Engineer: What surface does this nanobody cover on its target, a hemerythrin domain-containing protein from Rhodocyclales?

The target sequence, possibly one domain of the protein, is MRKLPLRLKHLSQEHRAALLLSAAGRDAMPQDDSDLPSFVKGVCTIFQQEMEPHFQEEERHVLPRLRELGRDDLADRTLAEHNQMRALITQMGEAPTSAMVRDFSTVLQGHVEFEEGVVWDVLESSRDLVLNEA

The starting binder is EVQLVESGGGLVQPGGSLRLSCVGSGRGFDKSIVGWYRQAPGQEPEFLARIFLEQFPEYADSVKGRFTISRDLAKSTVYLQMDYLKPEDTAVYYCNADDYRRDTDAWGQGTQVTVSS

Predicted starting complex, target first:
């Protein structure tokens, strides 16, 4: 178990629910899309209530720290992936397809893995006092 | 605090089916990730399935296609439908509620499932 600043620990806790959304979108969707509207409604609701605030917290407190450390590359990728997911949520809300759900699920999984595996490592090494304040 | 009560275990023949229930109570159960685990004597505990809300299940590879998790939030109950049971499915089955926001969880007392000819 890695030792994370308190803010990153709280963000990682929220990733547990996000990974379940991703797993369900990849593995639990029926091929004939019979439950697609109900599934998409659930995803869009959780996105607005939980994931959008999560992204805003990262954009407000995590990305600036990455830029201060000279890691604009990581900050830019994080923001791009946030915006990719925002766009997919909008598209799914208008006209959902199972392909959109799989795309969203794939991007979400990869994004969490990127943050937990790359971004957190960089920030943990910095011992940043702002990230230890939640 | 969340409290969990499992039921539905018993003796069944190979190839048979059982449906386990986990009834939850207390604040935070409806927002918890609820899952099923099992442990046979002398074995490590094994994750089987978990569900967030009613729509977001995840399964261990070992049980995909045979086990189905479902949740009825109105009844505060999570179910594990187990089909095509085999002798190696014999174990005590436990329900777990993961309150990921508080980084805490709760466990039930377990229910015995025995698959034998």
């Amino acid at each position: 178990m890695r030792k994370l600043p308190l803010r990153l620990k709280h963000l990682s806790q929220e990733h547990r629910a996000a990974l379940l959304l991703s797993a369900a979108g990849r593995d639990a969707m029926p091929q004939d899309d019979s439950d697609l509207p109900s599934f998409v409604k659930g995803v869009c609701t959780i996105f607005q209530q939980e994931m959008e605030p999560h992204f805003q917290e990262e954009e407000r407190h995590v990305l600036p720290r990455l830029r201060e450390l000279g890691r604009d590359d990581l900050a830019d990728r994080t923001l791009a992936e946030h915006n990719q997911m925002r766009a997919l949520i909008t598209q799914m809300g208008e006209a959902p397809t199972s392909a959109m759900v799989r795309d969203f699920s794939t991007v979400l999984q990869g994004h969490v893995e990127f943050e937990e595996g790359v971004v957190w490592d960089v920030l943990e090494s910095s011992r940043d006092l702002v990230l230890n304040e939640a | 605090e969340v409290q969990l009560v499992e039921s539905g275990g018993g003796l069944v023949q190979p190839g048979g089916s059982l449906r386990l229930s986990c009834v939850g109570s207390g604040r935070g159960f409806d927002k918890s990730i609820v899952g099923w685990y099992r442990q046979a004597p002398g074995q490590e505990p094994e994750f089987l399935a978990r569900i967030f809300l009613e729509q977001f299940p995840e399964y261990a590879d070992s049980v995909k296609g045979r086990f189905t998790i479902s949740r009825d939030l109105a009844k505060s109950t999570v179910y594990l439908q187990m089909d095509y049971l085999k002798p190696e499915d014999t174990a005590v089955y436990y329900c777990n509620a993961d309150d990921y926001r508080r980084d805490t969880d709760a466990w039930g007392q377990g229910t015995q499932v025995t698959v034998s000819s």

Analyst: It covers a helical face with a nonpolar patch, including Ala17, Leu20, Leu21, Phe39 and Ile46, bordered by charged Glu14, Arg16, Asp27 and Glu50. Numbering runs sequentially along each chain, without an antibody scheme. All structures and outcomes here are computed predictions, untested by experiment. Each candidate is compared with the baseline, the best design so far.

Engineer: What does replacing the binder's Gln55 with Lys do? This CDR2 residue only brushes the target's Ala24, Ser38, Phe39 and Gly42.

Analyst: The candidate ranks about level, so the baseline stays. Lys55 hydrogen bonds to the target's Ser38, and the binder's Phe56 and Arg101 gain contacts, apparently to little benefit.

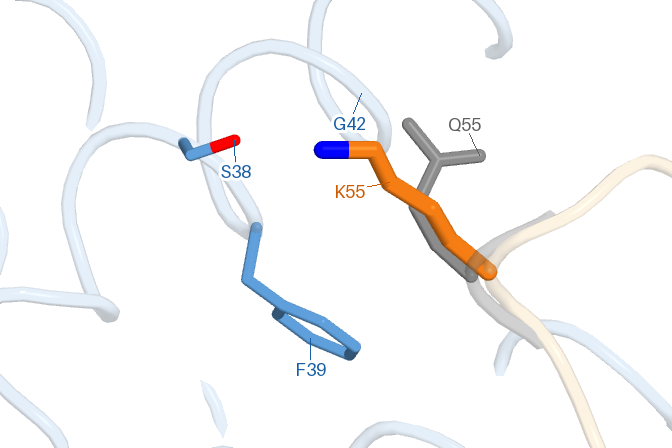
Gln55 to Lys, with the old side chain gray, the new one orange, and the target's Ser38, Phe39 and Gly42 blue. The close-ups each come from a single predicted structure, whose polar contacts are dashed; some don't hold up in repeat predictions, and the text doesn't count them.

Engineer: And Arg102 to Thr, in CDR3? The arginine has no lasting target contact.

Analyst: It scores below the baseline. Threonine makes no steady contact either. Elsewhere, the binder's Phe56 gains target Ile46, but its Glu58 leaves Ala23 and its Lys64 loses a salt bridge to Asp27. The effect is probably indirect.

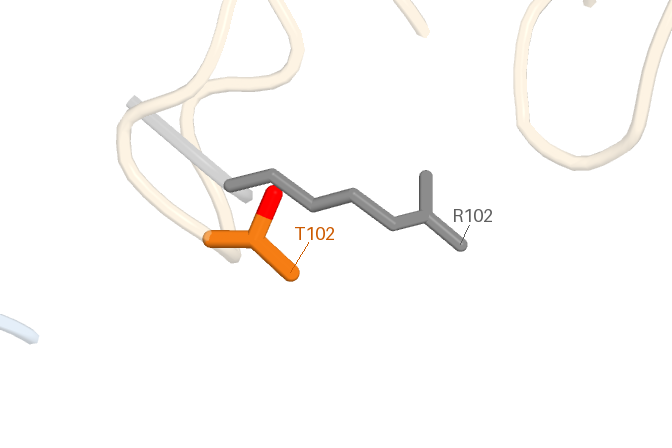
Arg102 to Thr, with no target residue near enough to draw.

Engineer: Tyr100 in CDR3 lies against the target's Glu14, Arg16 and Ala17, with a backbone hydrogen bond to Arg16. What about Tyr100 to Glu?

Analyst: Predicted affinity is far lower, and the binder has no reliable placement. Glutamate gives up the ring's broad surface and may be repelled by the target's Glu14.

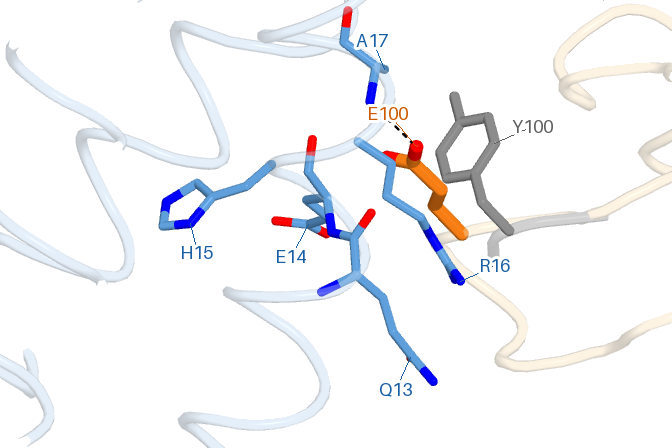
Tyr100 to Glu, beside target residues Gln13 through Ala17.

Engineer: Also in CDR3, Asp103 forms a salt bridge with the target's Arg16. How does Asp103 to Ser fare?

Analyst: It ranks worse. Serine merely grazes the target's Gln13, and losing the charge pair is the likely cost.

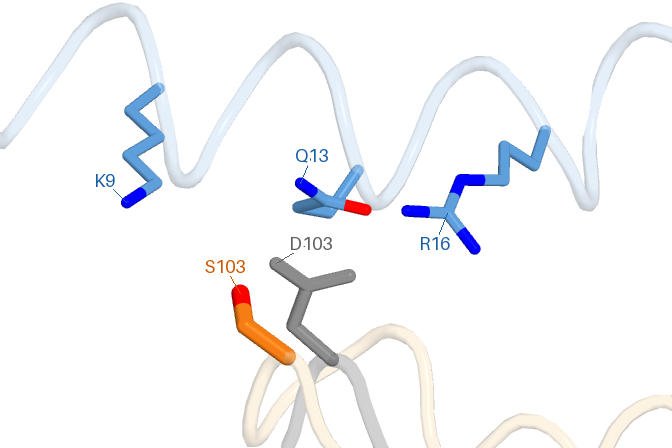
Asp103 to Ser, with the target's Lys9, Gln13 and Arg16.

Engineer: What about Pro57 to Ala in CDR2, where proline rests on the target's Ala28?

Analyst: This candidate scores above the baseline and takes its place. Ala57 only skims the target's Leu20 and Ala24, but the binder's Ile33 gains Ala17, and its Arg101 gains a backbone hydrogen bond to Gln13. Removing proline's backbone constraint may let the binder settle more comfortably.

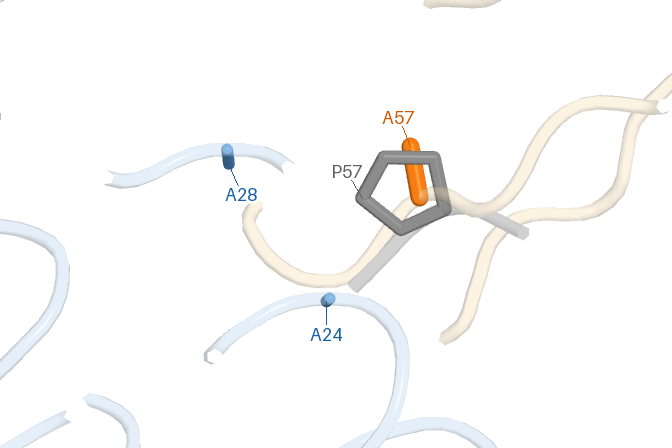
Pro57 to Ala, with the target's Ala24 and Ala28.

Engineer: With Ala57 carried forward, Phe52 in CDR2 contacts the target's Ala17 and Leu20. What follows from Phe52 to Pro?

Analyst: The ranking is far worse, and the complex becomes uncertain. Proline has little reach and restricts the backbone, so it may both uncover the patch and distort the loop.

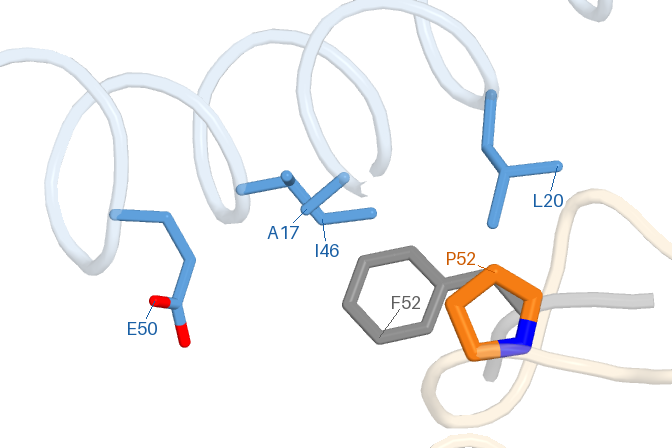
Phe52 to Pro, with the target's Ala17, Leu20, Ile46 and Glu50.

Engineer: Ile33 in CDR1 meets those same target residues, Ala17 and Leu20. How about Ile33 to Tyr?

Analyst: That scores far below the baseline, with no dependable binding arrangement. The ring may be too bulky for the space against the helix.

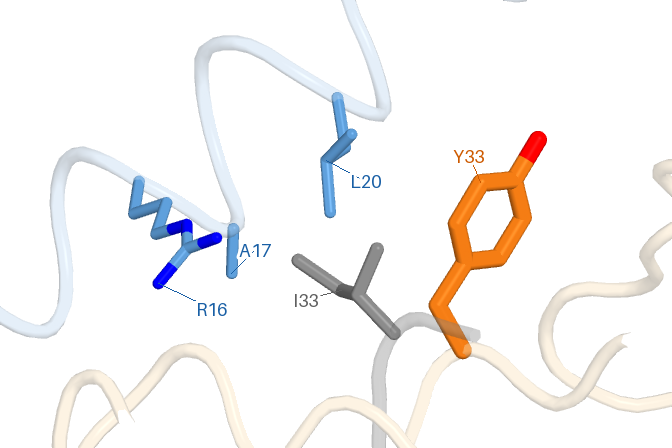
Ile33 to Tyr, with the target's Arg16, Ala17 and Leu20.

Engineer: Ile51 in CDR2 has only glancing contact with the target's Leu20. What does Ile51 to Leu give?

Analyst: A far lower predicted affinity, and no trustworthy placement. So faint a contact doesn't explain this. Perhaps isoleucine's branching supports the loop from within.

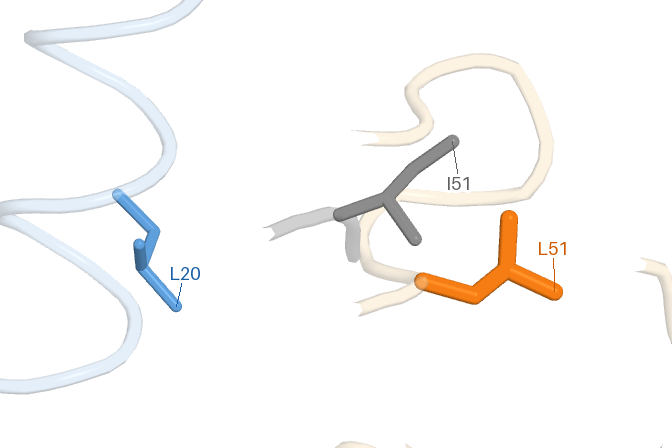
Ile51 to Leu, with the target's Leu20.

Engineer: And Asp30 to Glu? This CDR1 aspartate makes no consistent contact with the target.

Analyst: The ranking is essentially unchanged, and the baseline stays. Glu30 also remains off the interface, which probably explains the tolerance. The binder's Arg101 gains a salt bridge to target Glu14 without evident advantage.

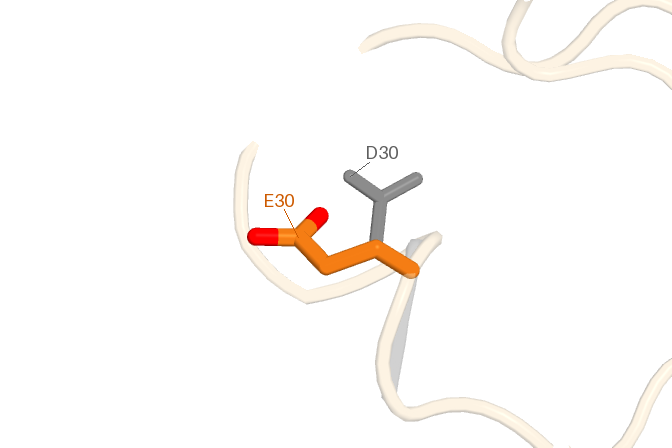
Asp30 to Glu, with no target residue within drawing range.

Engineer: Back at Phe52, over the target's Ala17 and Leu20, what does Phe52 to His do?

Analyst: It scores about the same and isn't kept. Histidine holds the target's Leu20 but loses Ala17, while the binder's Arg101 pairs with Glu14. A smaller, more polar ring seems an adequate substitute.

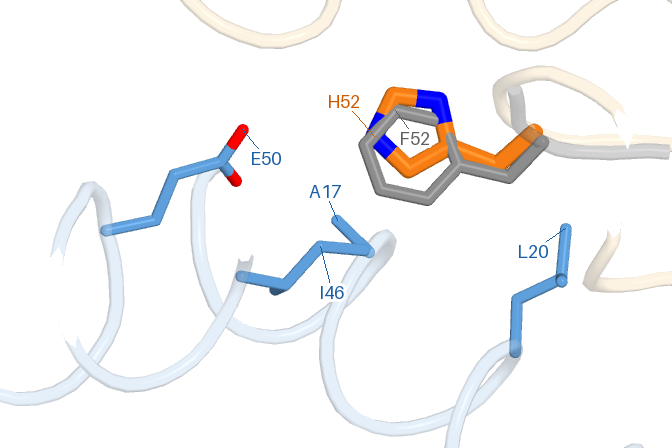
Phe52 to His, with the target's Ala17, Leu20, Ile46 and Glu50.

Engineer: And Phe52 to Arg, at that same spot?

Analyst: Predicted affinity is lower. Arg52 hydrogen bonds to the backbone of the target's Ala17, touches Leu20 and Ile46, and forms a salt bridge with Glu50. However, the binder's Tyr100 gains Glu50 while losing Arg16, and both Tyr100 and Arg101 lose backbone hydrogen bonds to target Gln13. The new interactions seem to come at CDR3's expense.

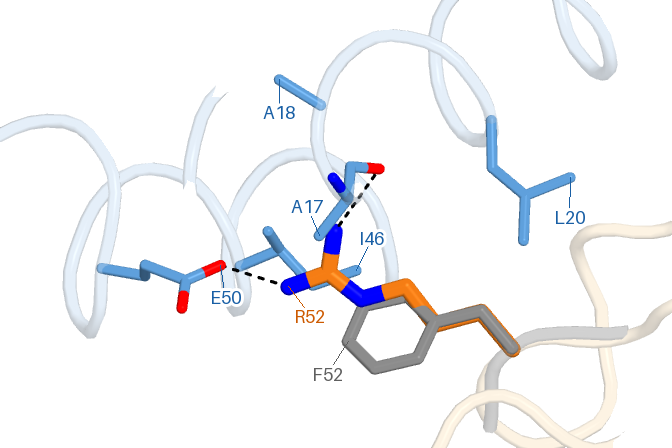
Phe52 to Arg, with the target's Ala17, Ala18, Leu20, Ile46 and Glu50.

Engineer: Phe56 in CDR2 nestles among the target's Leu21, Ala24, Phe39, Gly42 and Val43. What happens with Phe56 to Trp?

Analyst: The candidate ranks far worse, and its position on the target is unresolved. Tryptophan probably overfills this nonpolar hollow between helices.

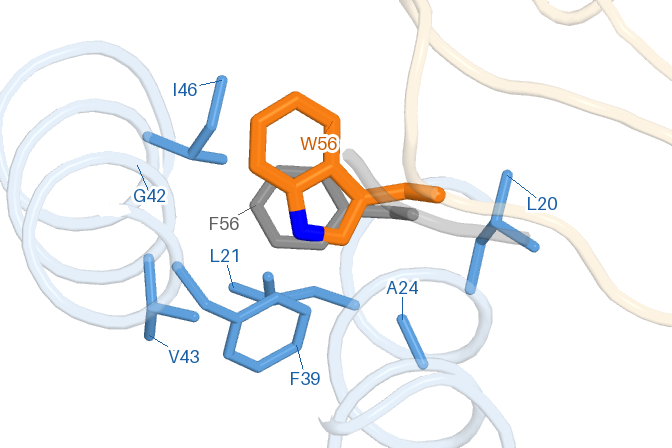
Phe56 to Trp, with target residues including Leu21, Ala24, Phe39 and Val43.

Engineer: Leu53, also in CDR2, leans on the target's Ile46. How does Leu53 to Val compare?

Analyst: It scores far below the baseline, without a convincing docked arrangement. Valine is shorter and branches nearer the backbone, so it may miss Ile46 or strain the loop.

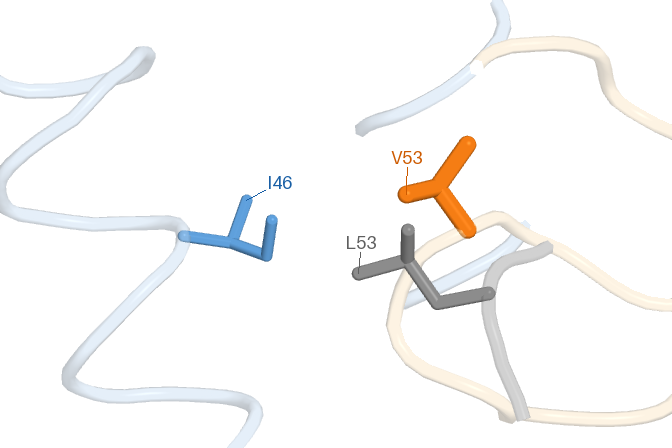
Leu53 to Val, laid onto the earlier design's pose beside the target's Ile46.

Engineer: Returning to Ile33 and its contact with the target's Ala17 and Leu20, what about Ile33 to Trp?

Analyst: Predicted affinity is far lower, and no clear binding mode emerges. As with tyrosine, crowding is a plausible cause.

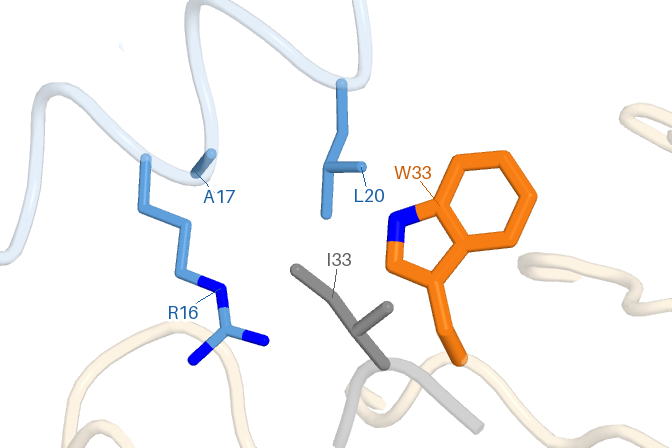
Ile33 to Trp, with the target's Arg16, Ala17 and Leu20.

Engineer: And Ile33 to Glu, facing the same residues?

Analyst: This also ranks far worse, with the placement in doubt. Despite the target's nearby Arg16, a charge probably suits Ala17 and Leu20 poorly. Together, these replacements suggest the position needs to be both compact and nonpolar.

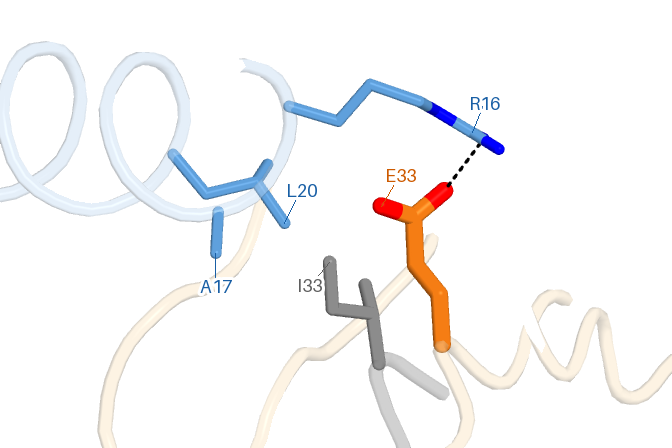
Ile33 to Glu, with the target's Arg16, Ala17 and Leu20.

Engineer: What of Phe56 to Asn, in the hollow around the target's Leu21, Phe39 and Val43?

Analyst: It scores far below the baseline, and the predicted complex is unreliable. A small polar amide likely leaves the hollow underfilled. Given the tryptophan result, both size and nonpolar character seem to matter.

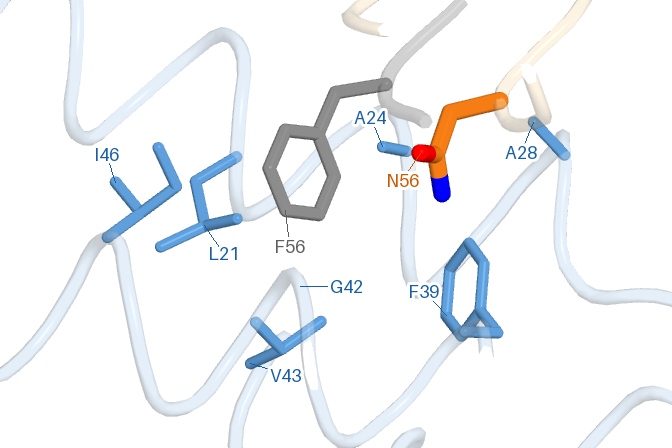
Phe56 to Asn, with target residues including Leu21, Phe39, Val43 and Ile46.

Engineer: How does Phe52 to Leu fare, where the ring meets the target's Ala17 and Leu20?

Analyst: It ranks better and becomes the baseline. Leucine keeps both contacts and adds the target's Ile46, although the binder's framework Lys64 loses its salt bridge to Asp27. A flexible, branched nonpolar side chain may fit here more closely than either ring, without arginine's disturbance or proline's constraint.

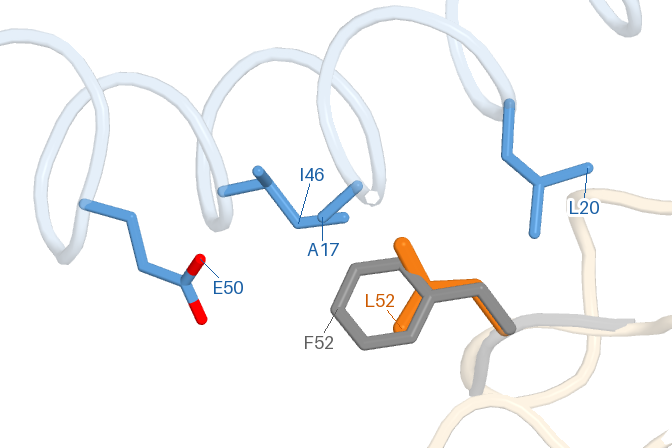
Phe52 to Leu, with the target's Ala17, Leu20, Ile46 and Glu50.

Engineer: Which design comes out best overall?

Analyst: The one carrying Pro57 to Ala and Phe52 to Leu. It ranks far better than the start, and its interface is predicted with confidence.

Its sequence is EVQLVESGGGLVQPGGSLRLSCVGSGRGFDKSIVGWYRQAPGQEPEFLARILLEQFAEYADSVKGRFTISRDLAKSTVYLQMDYLKPEDTAVYYCNADDYRRDTDAWGQGTQVTVSS

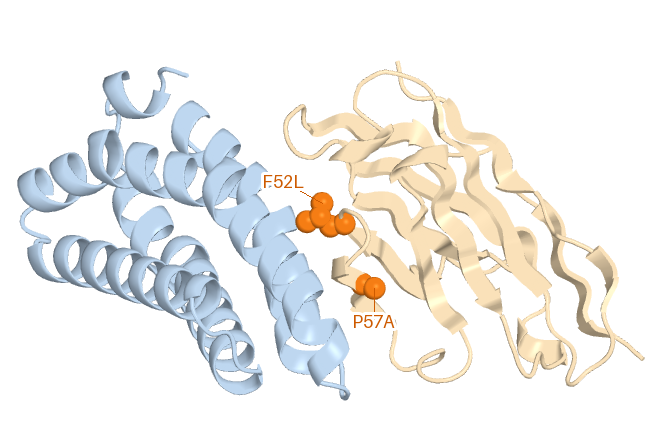
The final complex, with the target pale blue, the binder pale orange, and side chains that differ from the start as orange spheres.

Engineer: So what does this target want from a binder?

Analyst: The predictions favor closely fitted nonpolar side chains from the binder: Ile33 and Leu52 over the target's Ala17 and Leu20, Leu53 against Ile46, and Phe56 in the hollow by Leu21 and Phe39. Within CDR2, they prefer isoleucine at 51 and alanine over proline at 57.

At the polar border, they favor the binder's Tyr100 along target residues Gln13 to Ala17, and an acidic Asp103 paired with Arg16. The binder's Asp98 also pairs with Arg16, and its Arg101 with Glu50, though neither is varied here.

On the binder, they argue against large rings or glutamate at 33, proline or arginine at 52, valine at 53, tryptophan or asparagine at 56, glutamate at 100 and threonine at 102. Above all, they favor a good fit to the nonpolar patch that leaves CDR3's contacts in place.